# Side-chain preferences of a minibinder against a cellobiose-specific IIA component

The target was the cellobiose-specific IIA component of the PTS system from Mycoplasmatota.

Target sequence: MAKTWNFEEISFTIIAFAGEAKGHAMGAINAAKNGRFEEAENLIEEAEKSILTAEKTHMDIVSAEAGGEKITFPILFIHAEDQLLTTQTIILLAKEFIDVYKKIGK

Starting minibinder sequence: MSFREAAEELLQATERYAEEDPDVSEDERREVRRLADETREAVDEGSSKAKVLYLASEAIDEAQLARTDPEVREKWYELKDML

Backbone model:
């Protein structure tokens, strides 16, 4: 029996949670720039929590397709994927910026 | 507070940020207002919570640093928690 995916709702949710996570990550960079490193680390943790559900949903869809399910999705889902991947990258870079600011402030 | 009320508070905080921040251009202010009004229309039409949250997110992102504003962040969190 094929699983039914509500790609419209999935996409809207991914985009919204990715936006939230991006906001946390950008906030972390700003906190680190101003020497508030504990706040920066907390914001990274929040960014990772915000994006976690989106990441799990993405993997469930990938797994279903790898298992043989034919999956068709709207352009909106491609936009959601762009936001998810871009935000993952921003989180990784935010961690690096925190490390740089810590070293500069020795 | 209802989802409708929480959405309206977020939109007003976002619009306030866009109007008050000197680095937000007039074109960006217009787009924030347009997307905020589109979000209000979606609420009035009974759109899903996910769609409303998406539209509100798009409005926020037009004012590039709005996500860093404490009031916008607080109201966003409140709306998201109602999903």
């Amino acid at each position: 029996m094929a699983k039914t995916w509500n790609f419209e709702e999935i996409s809207f949710t991914i985009i919204a949670f990715a936006g939230e996570a991006k906001g946390h990550a950008m906030g972390a960079i700003n906190a680190a720039k101003n020497g508030r490193f504990e706040e920066a680390e907390n914001l990274i943790e929040e960014a990772e929590k915000s994006i976690l559900t989106a990441e799990k949903t993405h993997m469930d869809i990938v797994s279903a397709e790898a298992g043989g399910e034919k999956i068709t999705f709207p352009i909106l889902f491609i936009h959601a994927e762009d936001q998810l991947l871009t935000t993952q990258t921003i989180i990784l870079l935010a961690k690096e910026f925190i490390d740089v600011y810590k070293k500069i402030g020795k | 507070m209802s989802f409708r009320e929480a959405a309206e508070e977020l939109l007003q905080a976002t619009e306030r940020y866009a109007e008050e921040d000197p680095d937000v251009s007039e074109d960006e202010r217009r787009e924030v207002r347009r997307l905020a009004d589109e979000t209000r229309e979606a609420v009035d039409e009974g759109s899903s919570k996910a769609k409303v949250l998406y539209l509100a997110s798009e409005a926020i992102d037009e004012a590039q640093l709005a996500r860093t504003d404490p009031e916008v962040r607080e109201k966003w969190y409140e709306l998201k928690d109602m999903l």

All structures and binding effects are model predictions, and experiments might show otherwise.

## The target helix from F12 to G23

The variant L53→V/R67→G was predicted to bind far more weakly than its parent, the starting design. In the parent, binder L53 on helix 3 rested on target A16, and R67 on helix 4 lay across target G19 and G23. The variant could not be placed reliably on the target. Shorter residues may have failed to reach this low-lying surface, although the two effects were not separated.

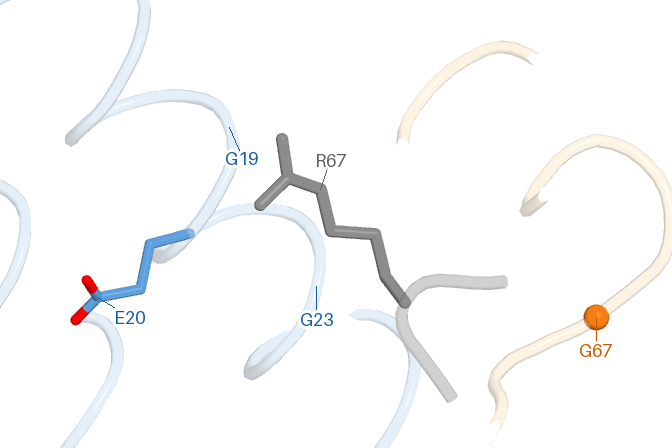
R67→G overlaid on the parent's pose, with the old side chain in gray, the new residue in orange and target G19, E20 and G23 in blue. Each close-up shows one of several predicted models, with close polar atoms joined by dashes; the text goes by what most predictions agree on, which may be fewer bonds.

With Y54→I/K80→T, predicted affinity decreased sharply. Binder Y54 on helix 3 had packed against target F12 and I15, while K80 on helix 5 had lain along target F17 and formed a salt bridge with E20. No dependable complex emerged. The loss of the aromatic ring, the long charged side chain or both could have been responsible.

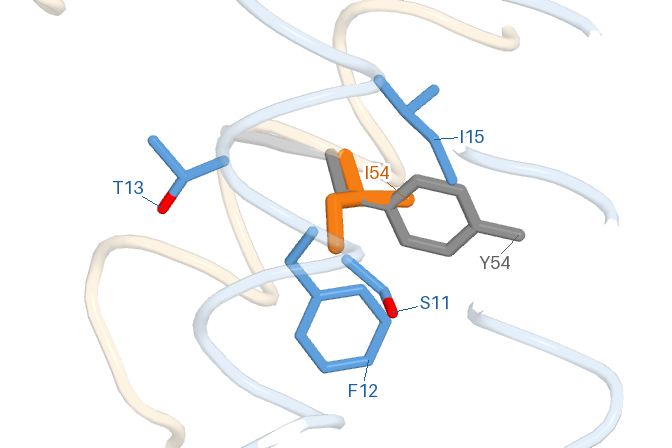
Y54→I superimposed on the parent's pose, beside target F12 and I15.

The single mutation W76→V scored far below the parent. On binder helix 5, tryptophan had contacted target A16 and E20 and donated a hydrogen bond to the glutamate. Valine has neither a broad ring nor a side-chain donor, which may explain why the variant had no well-defined binding mode.

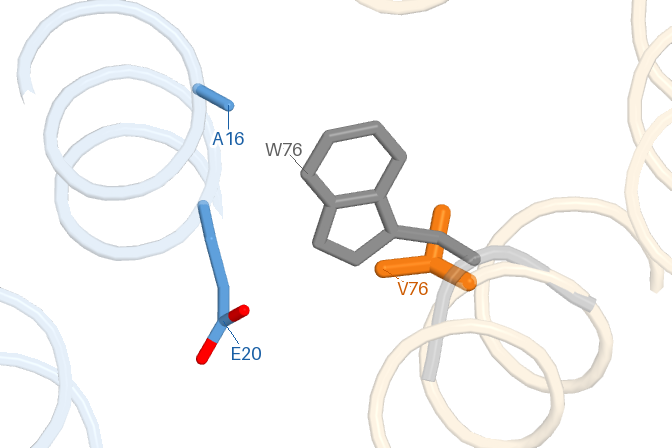
W76→V laid onto the parent's pose, with target A16 and E20.

For S57→W/K80→W, modelled binding was much weaker. Binder S57 on helix 3 had only grazed target I15, A16 and G19, possibly leaving little room for an indole ring. Replacing binder K80 also removed the charge paired with target E20. The variant's placement was too uncertain to distinguish these explanations.

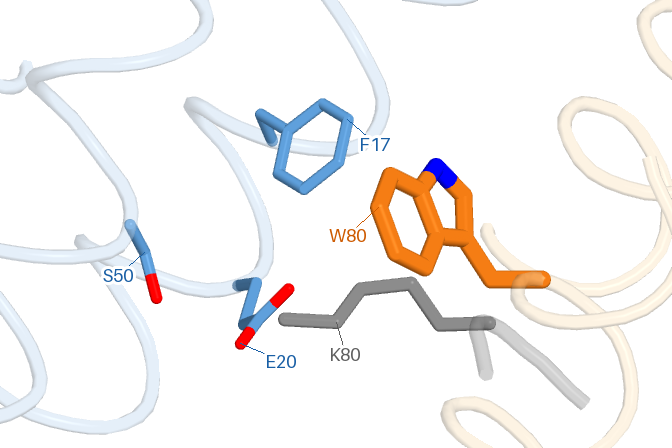
K80→W with target F17, E20 and S50.

Y54→V caused a large decrease in predicted affinity and left no reliable bound structure. A short, branched valine probably could not cover target F12 and I15 as the tyrosine ring had. Binder position 54 was thus sensitive even with K80 intact, and the starting design remained the parent.

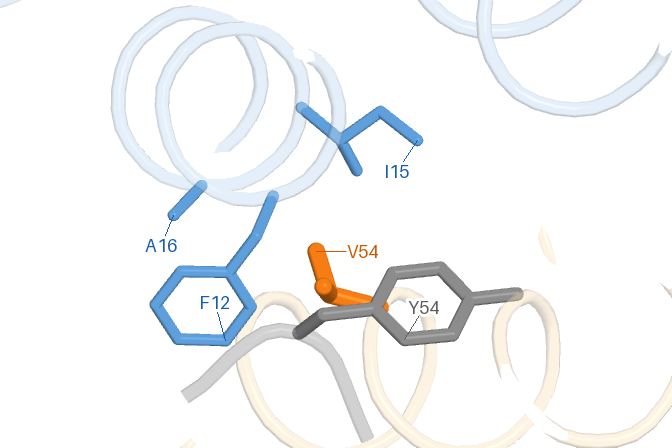
Y54→V beside target F12, I15 and A16.

## Binder helices 3 and 4 opposite the target glycines

The T68→Q variant was predicted to bind more tightly and became the parent. Threonine on binder helix 4 had made no persistent contact. Glutamine formed hydrogen bonds with target H24 and the backbone of G23, and packed against G27. Its greater length apparently brought a polar amide within reach of a stretch where glycines leave the target's main chain exposed.

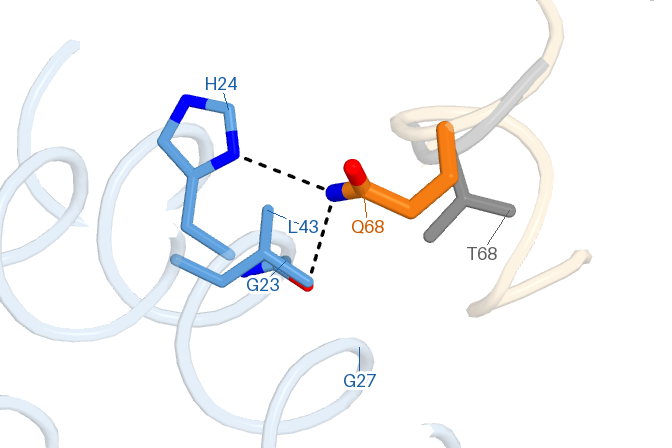
T68→Q with target G23, H24, G27 and L43, the earlier binder overlaid on the new pose.

On this parent, S57→W greatly decreased predicted affinity. Serine had sat against target A16, whereas the tryptophan variant could not be positioned with confidence. Crowding between closely apposed helices was a likely cause, and this mutation alone may have sufficed to explain the earlier S57→W/K80→W result.

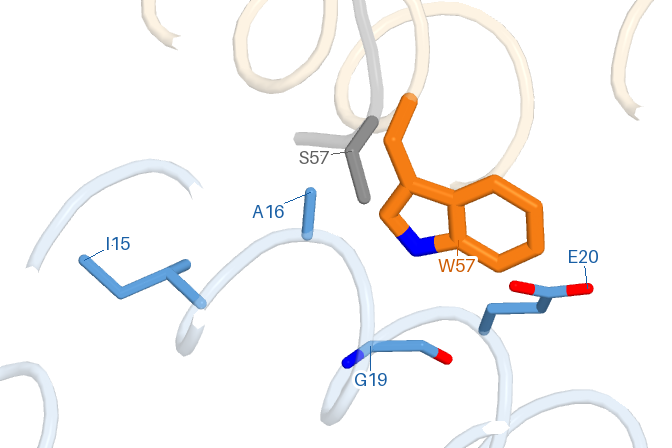
S57→W among target I15, A16, G19 and E20.

Q64→I scored above the parent and was carried forward. Glutamine on binder helix 4 had only brushed target M26, but isoleucine packed against both G23 and M26. A compact hydrophobic side chain plausibly suited the nonpolar methionine and the shallow hollow over the glycine better than an amide did.

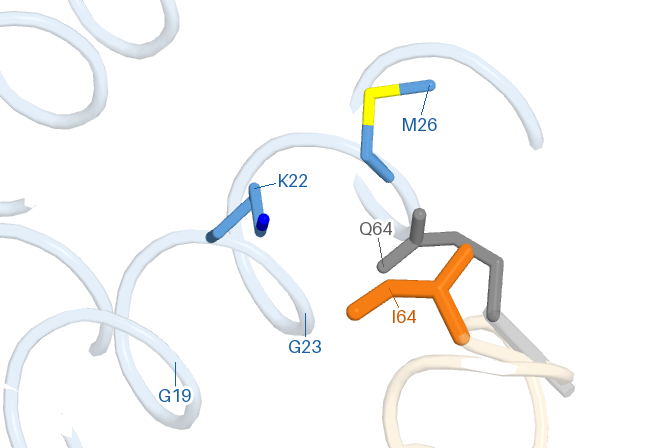
Q64→I facing target G19, K22, G23 and M26.

With D61→N/E78→R, predicted affinity increased greatly, and both mutations were retained. Aspartate on binder helix 3 had scarcely reached target G19; asparagine packed against it and hydrogen-bonded to its backbone. An amide can donate to a backbone carbonyl, as a carboxylate cannot. Binder S57 also gained a hydrogen bond to the backbone of target A16, and binder L83 met target F17, while binder A50 and W76 lost their packing on target F12 and A16, respectively. Position 78 on binder helix 5 had no lasting target contact before or after. The contacts therefore pointed toward N61, but neither mutation was tested alone, and the shift in overall charge might also have mattered.

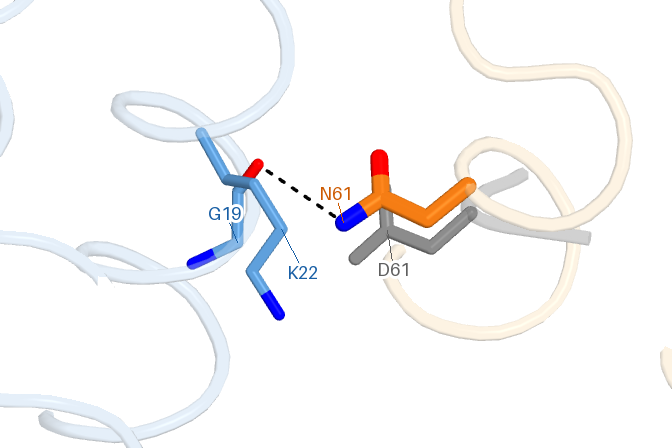
D61→N next to target G19 and K22.

## The surface around target F12, A16 and E20

S57→G/W76→R scored far below the new parent and gave no trustworthy pose. Binder S57 had packed on target A16 and bonded to its backbone, while W76 had packed on and hydrogen-bonded to target E20. Glycine removed the hydroxyl and may have loosened helix 3, and arginine replaced a rigid ring with a flexible chain. Either could have contributed.

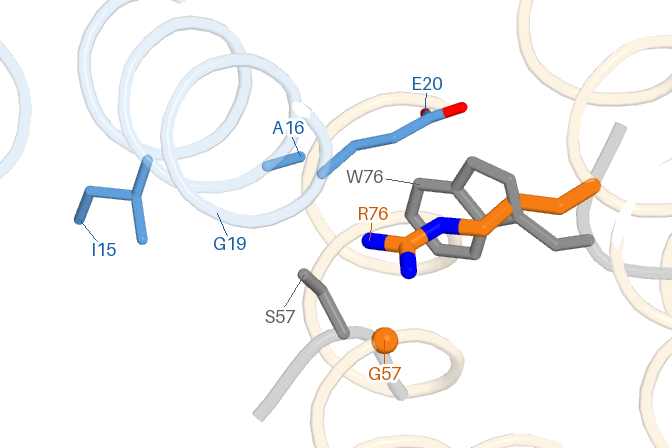
S57→G/W76→R with target I15, A16, G19 and E20.

The L53→K variant was predicted to bind more weakly. Leucine had packed against target A16, which lysine only skimmed, and binder L83 lost contact with target F17. The alanine methyl group probably favored a branched hydrocarbon neighbor over a flexible, charged one.

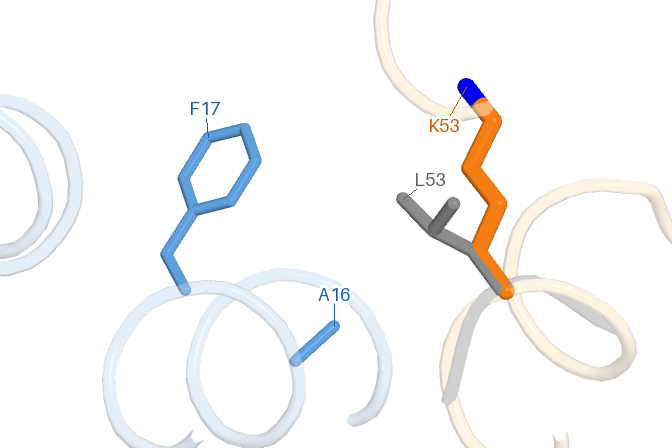
L53→K near target A16 and F17.

A50→S left predicted affinity essentially unchanged, and the parent was kept. Both alanine and serine on binder helix 3 rested against target E9, so the added hydroxyl appeared to be tolerated without contributing a useful interaction.

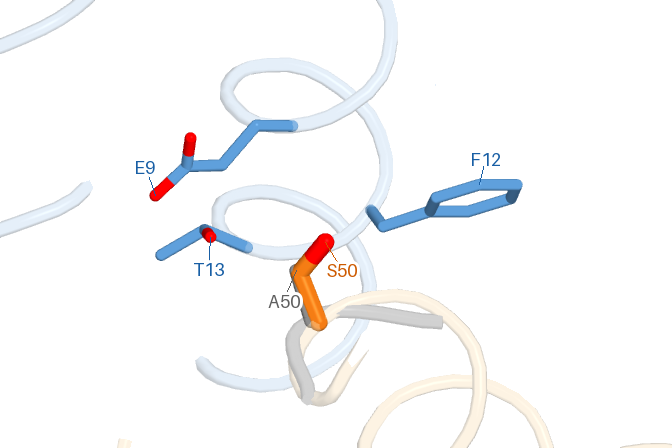
A50→S alongside target E9, F12 and T13.

Introduced alone, W76→R sharply decreased predicted affinity. Tryptophan had packed on and hydrogen-bonded to target E20, and although arginine could in principle pair with that glutamate, no convincing complex resulted. Complementary charge apparently could not replace the indole's shape. This mutation was also enough to account for the S57→G/W76→R outcome, leaving the effect of glycine unresolved.

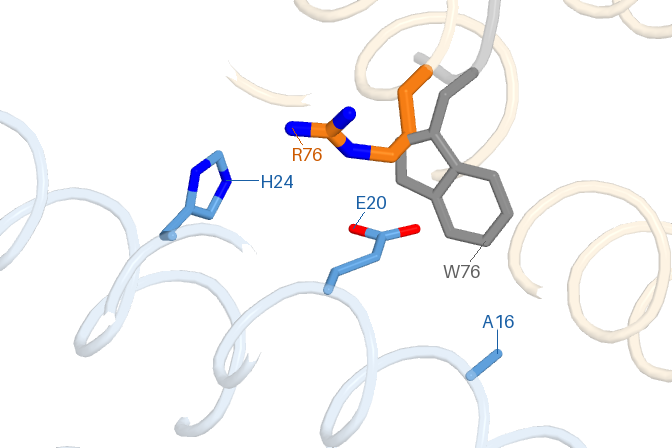
W76→R with target A16, E20 and H24.

K51→I was predicted to bind much more weakly than the parent. Lysine on binder helix 3 had lain against target F12, whereas isoleucine made no sustained contact. The hydrogen bond from binder N61 to target G19 disappeared, as did the packing of binder L83 on target F17. Reach seemed to matter more than hydrophobicity here, and the distant losses suggested a shift in how the binder sat.

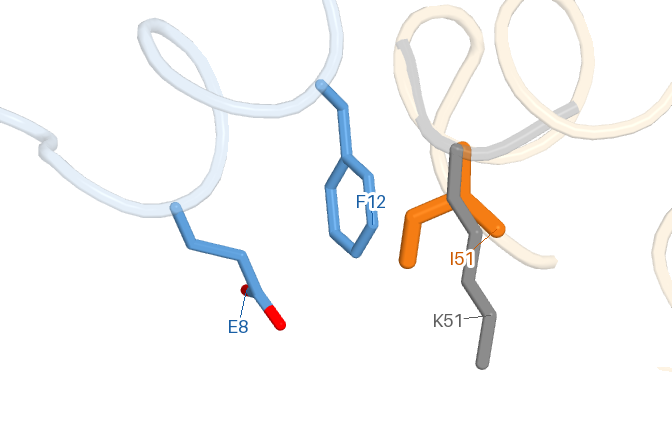
K51→I beside target E8 and F12.

A50→Y scored about level with the parent and was not adopted. Tyrosine kept the contact with target E9 and extended to F12, but binder K80 and L83 no longer packed on target E20 and F17, respectively. Gains at one site may have offset losses at the other.

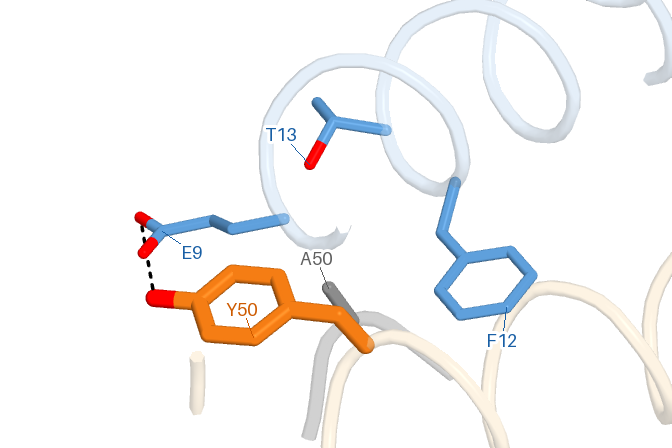
A50→Y with target E9, F12 and T13.

For Y54→L, predicted affinity decreased. Leucine still packed against target F12 and I15, and binder A50 gained contact with F12, so the contacts alone did not explain the decline. The penalty was milder than that of valine on an earlier parent, consistent with a preference for a large, ideally aromatic, side chain.

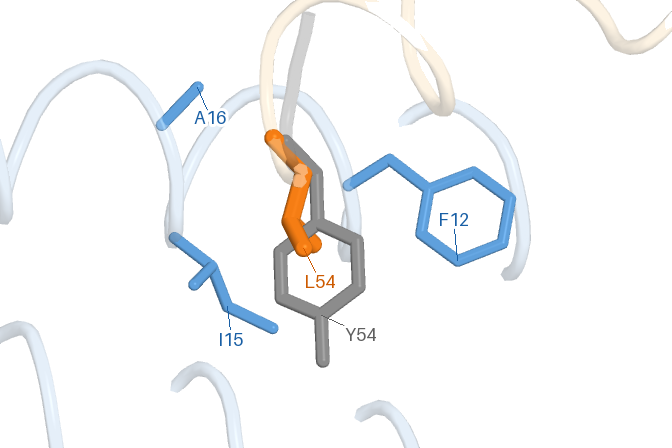
Y54→L facing target F12, I15 and A16.

With W76→Q, modelled binding was far weaker, and the bound arrangement was uncertain. Like tryptophan, glutamine could offer a hydrogen bond to target E20, but it has much less surface for packing. Together with the valine and arginine variants, this suggested that the ring itself was important.

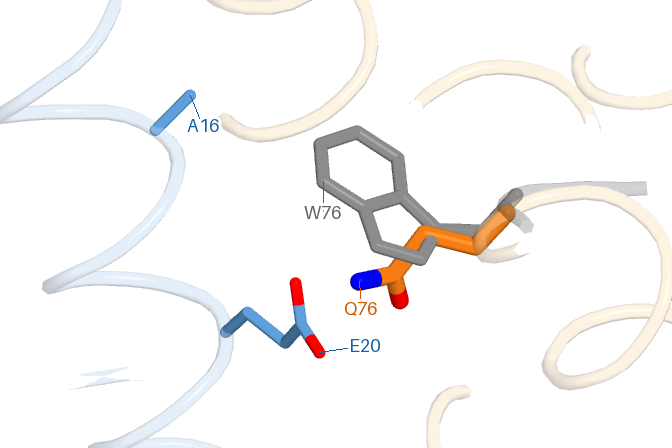
W76→Q near target A16 and E20.

## Binder helices 4 and 5 around target H24

I64→G/R67→S produced a large decrease in predicted affinity. Binder I64 had covered target K22, G23 and M26, and glycine kept none of these contacts. Binder R67 had packed on target E20 and G23, whereas serine only grazed G23 and H24. Although binder L65 gained contact with target M26, both L53 and S57 lost their hold on target A16, including the backbone hydrogen bond. Trimming helix 4 may therefore have unseated helix 3, though each mutation's share was unknown.

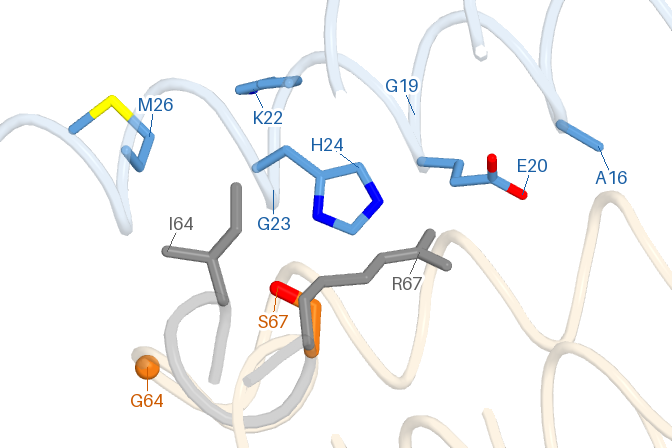
I64→G/R67→S with target A16, E20, K22, G23, H24 and M26.

R73→D made little difference to predicted affinity, and the parent was retained. Arginine on binder helix 5 had formed a salt bridge with target E46; aspartate merely brushed target H24, and binder L83 parted from target F17. The salt bridge apparently contributed little, as is common for ion pairs that compete with water.

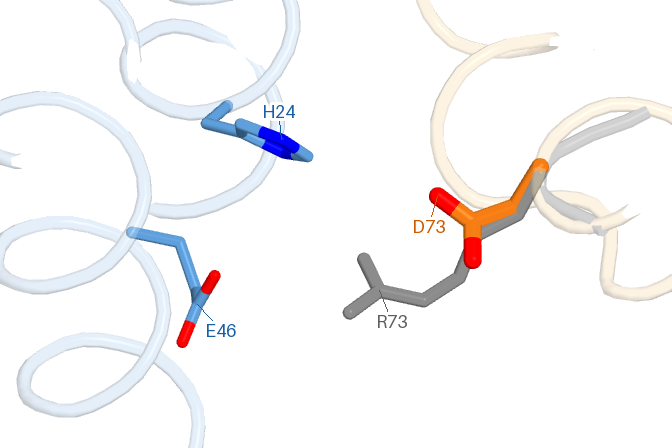
R73→D with target H24 and E46.

## The interface as a whole

The best design carried D61→N/Q64→I/T68→Q/E78→R and was predicted to bind far more tightly than the starting design, with a confidently modelled interface.

Final minibinder sequence: MSFREAAEELLQATERYAEEDPDVSEDERREVRRLADETREAVDEGSSKAKVLYLASEAINEAILARQDPEVREKWYRLKDML

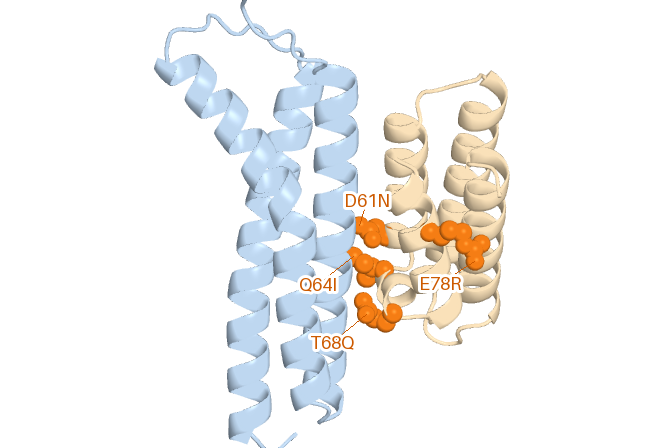
The final complex, with the target in pale blue, the binder in pale orange and side chains that differ from the start as orange spheres.

The predictions favored a binder that matched side-chain size to the relief of the target helix. Around target F12, I15 and A16, this meant a long lysine at binder position 51, a hydrophobic leucine at 53 and an aromatic ring at 54. At target E20, binder W76 supplied both packing and a hydrogen bond, and no tested replacement came close. Binder Y77 and K80 added polar contacts to the same glutamate, although their individual contributions were not isolated.

Where target alanine and glycines left the backbone accessible, the models favored neutral hydrogen-bonding residues of suitable length: a small serine at binder position 57, glutamine at 68 and probably asparagine at 61, which was tested only alongside R78. Hydrophobic I64 suited the patch at target G23 and M26. A long side chain at binder position 67 also appeared useful, on the evidence of paired mutations alone.

The predictions disfavored tryptophan's bulk at binder position 57, lysine at 53, a shorter branched residue at 51, loss of the rings at 54 and 76, and joint truncation of 64 and 67. Positions 50 and 73 tolerated the mutations tried. Overall, predicted affinity seemed to depend more on close packing and hydrogen bonds to the exposed target backbone than on the salt bridge to target E46.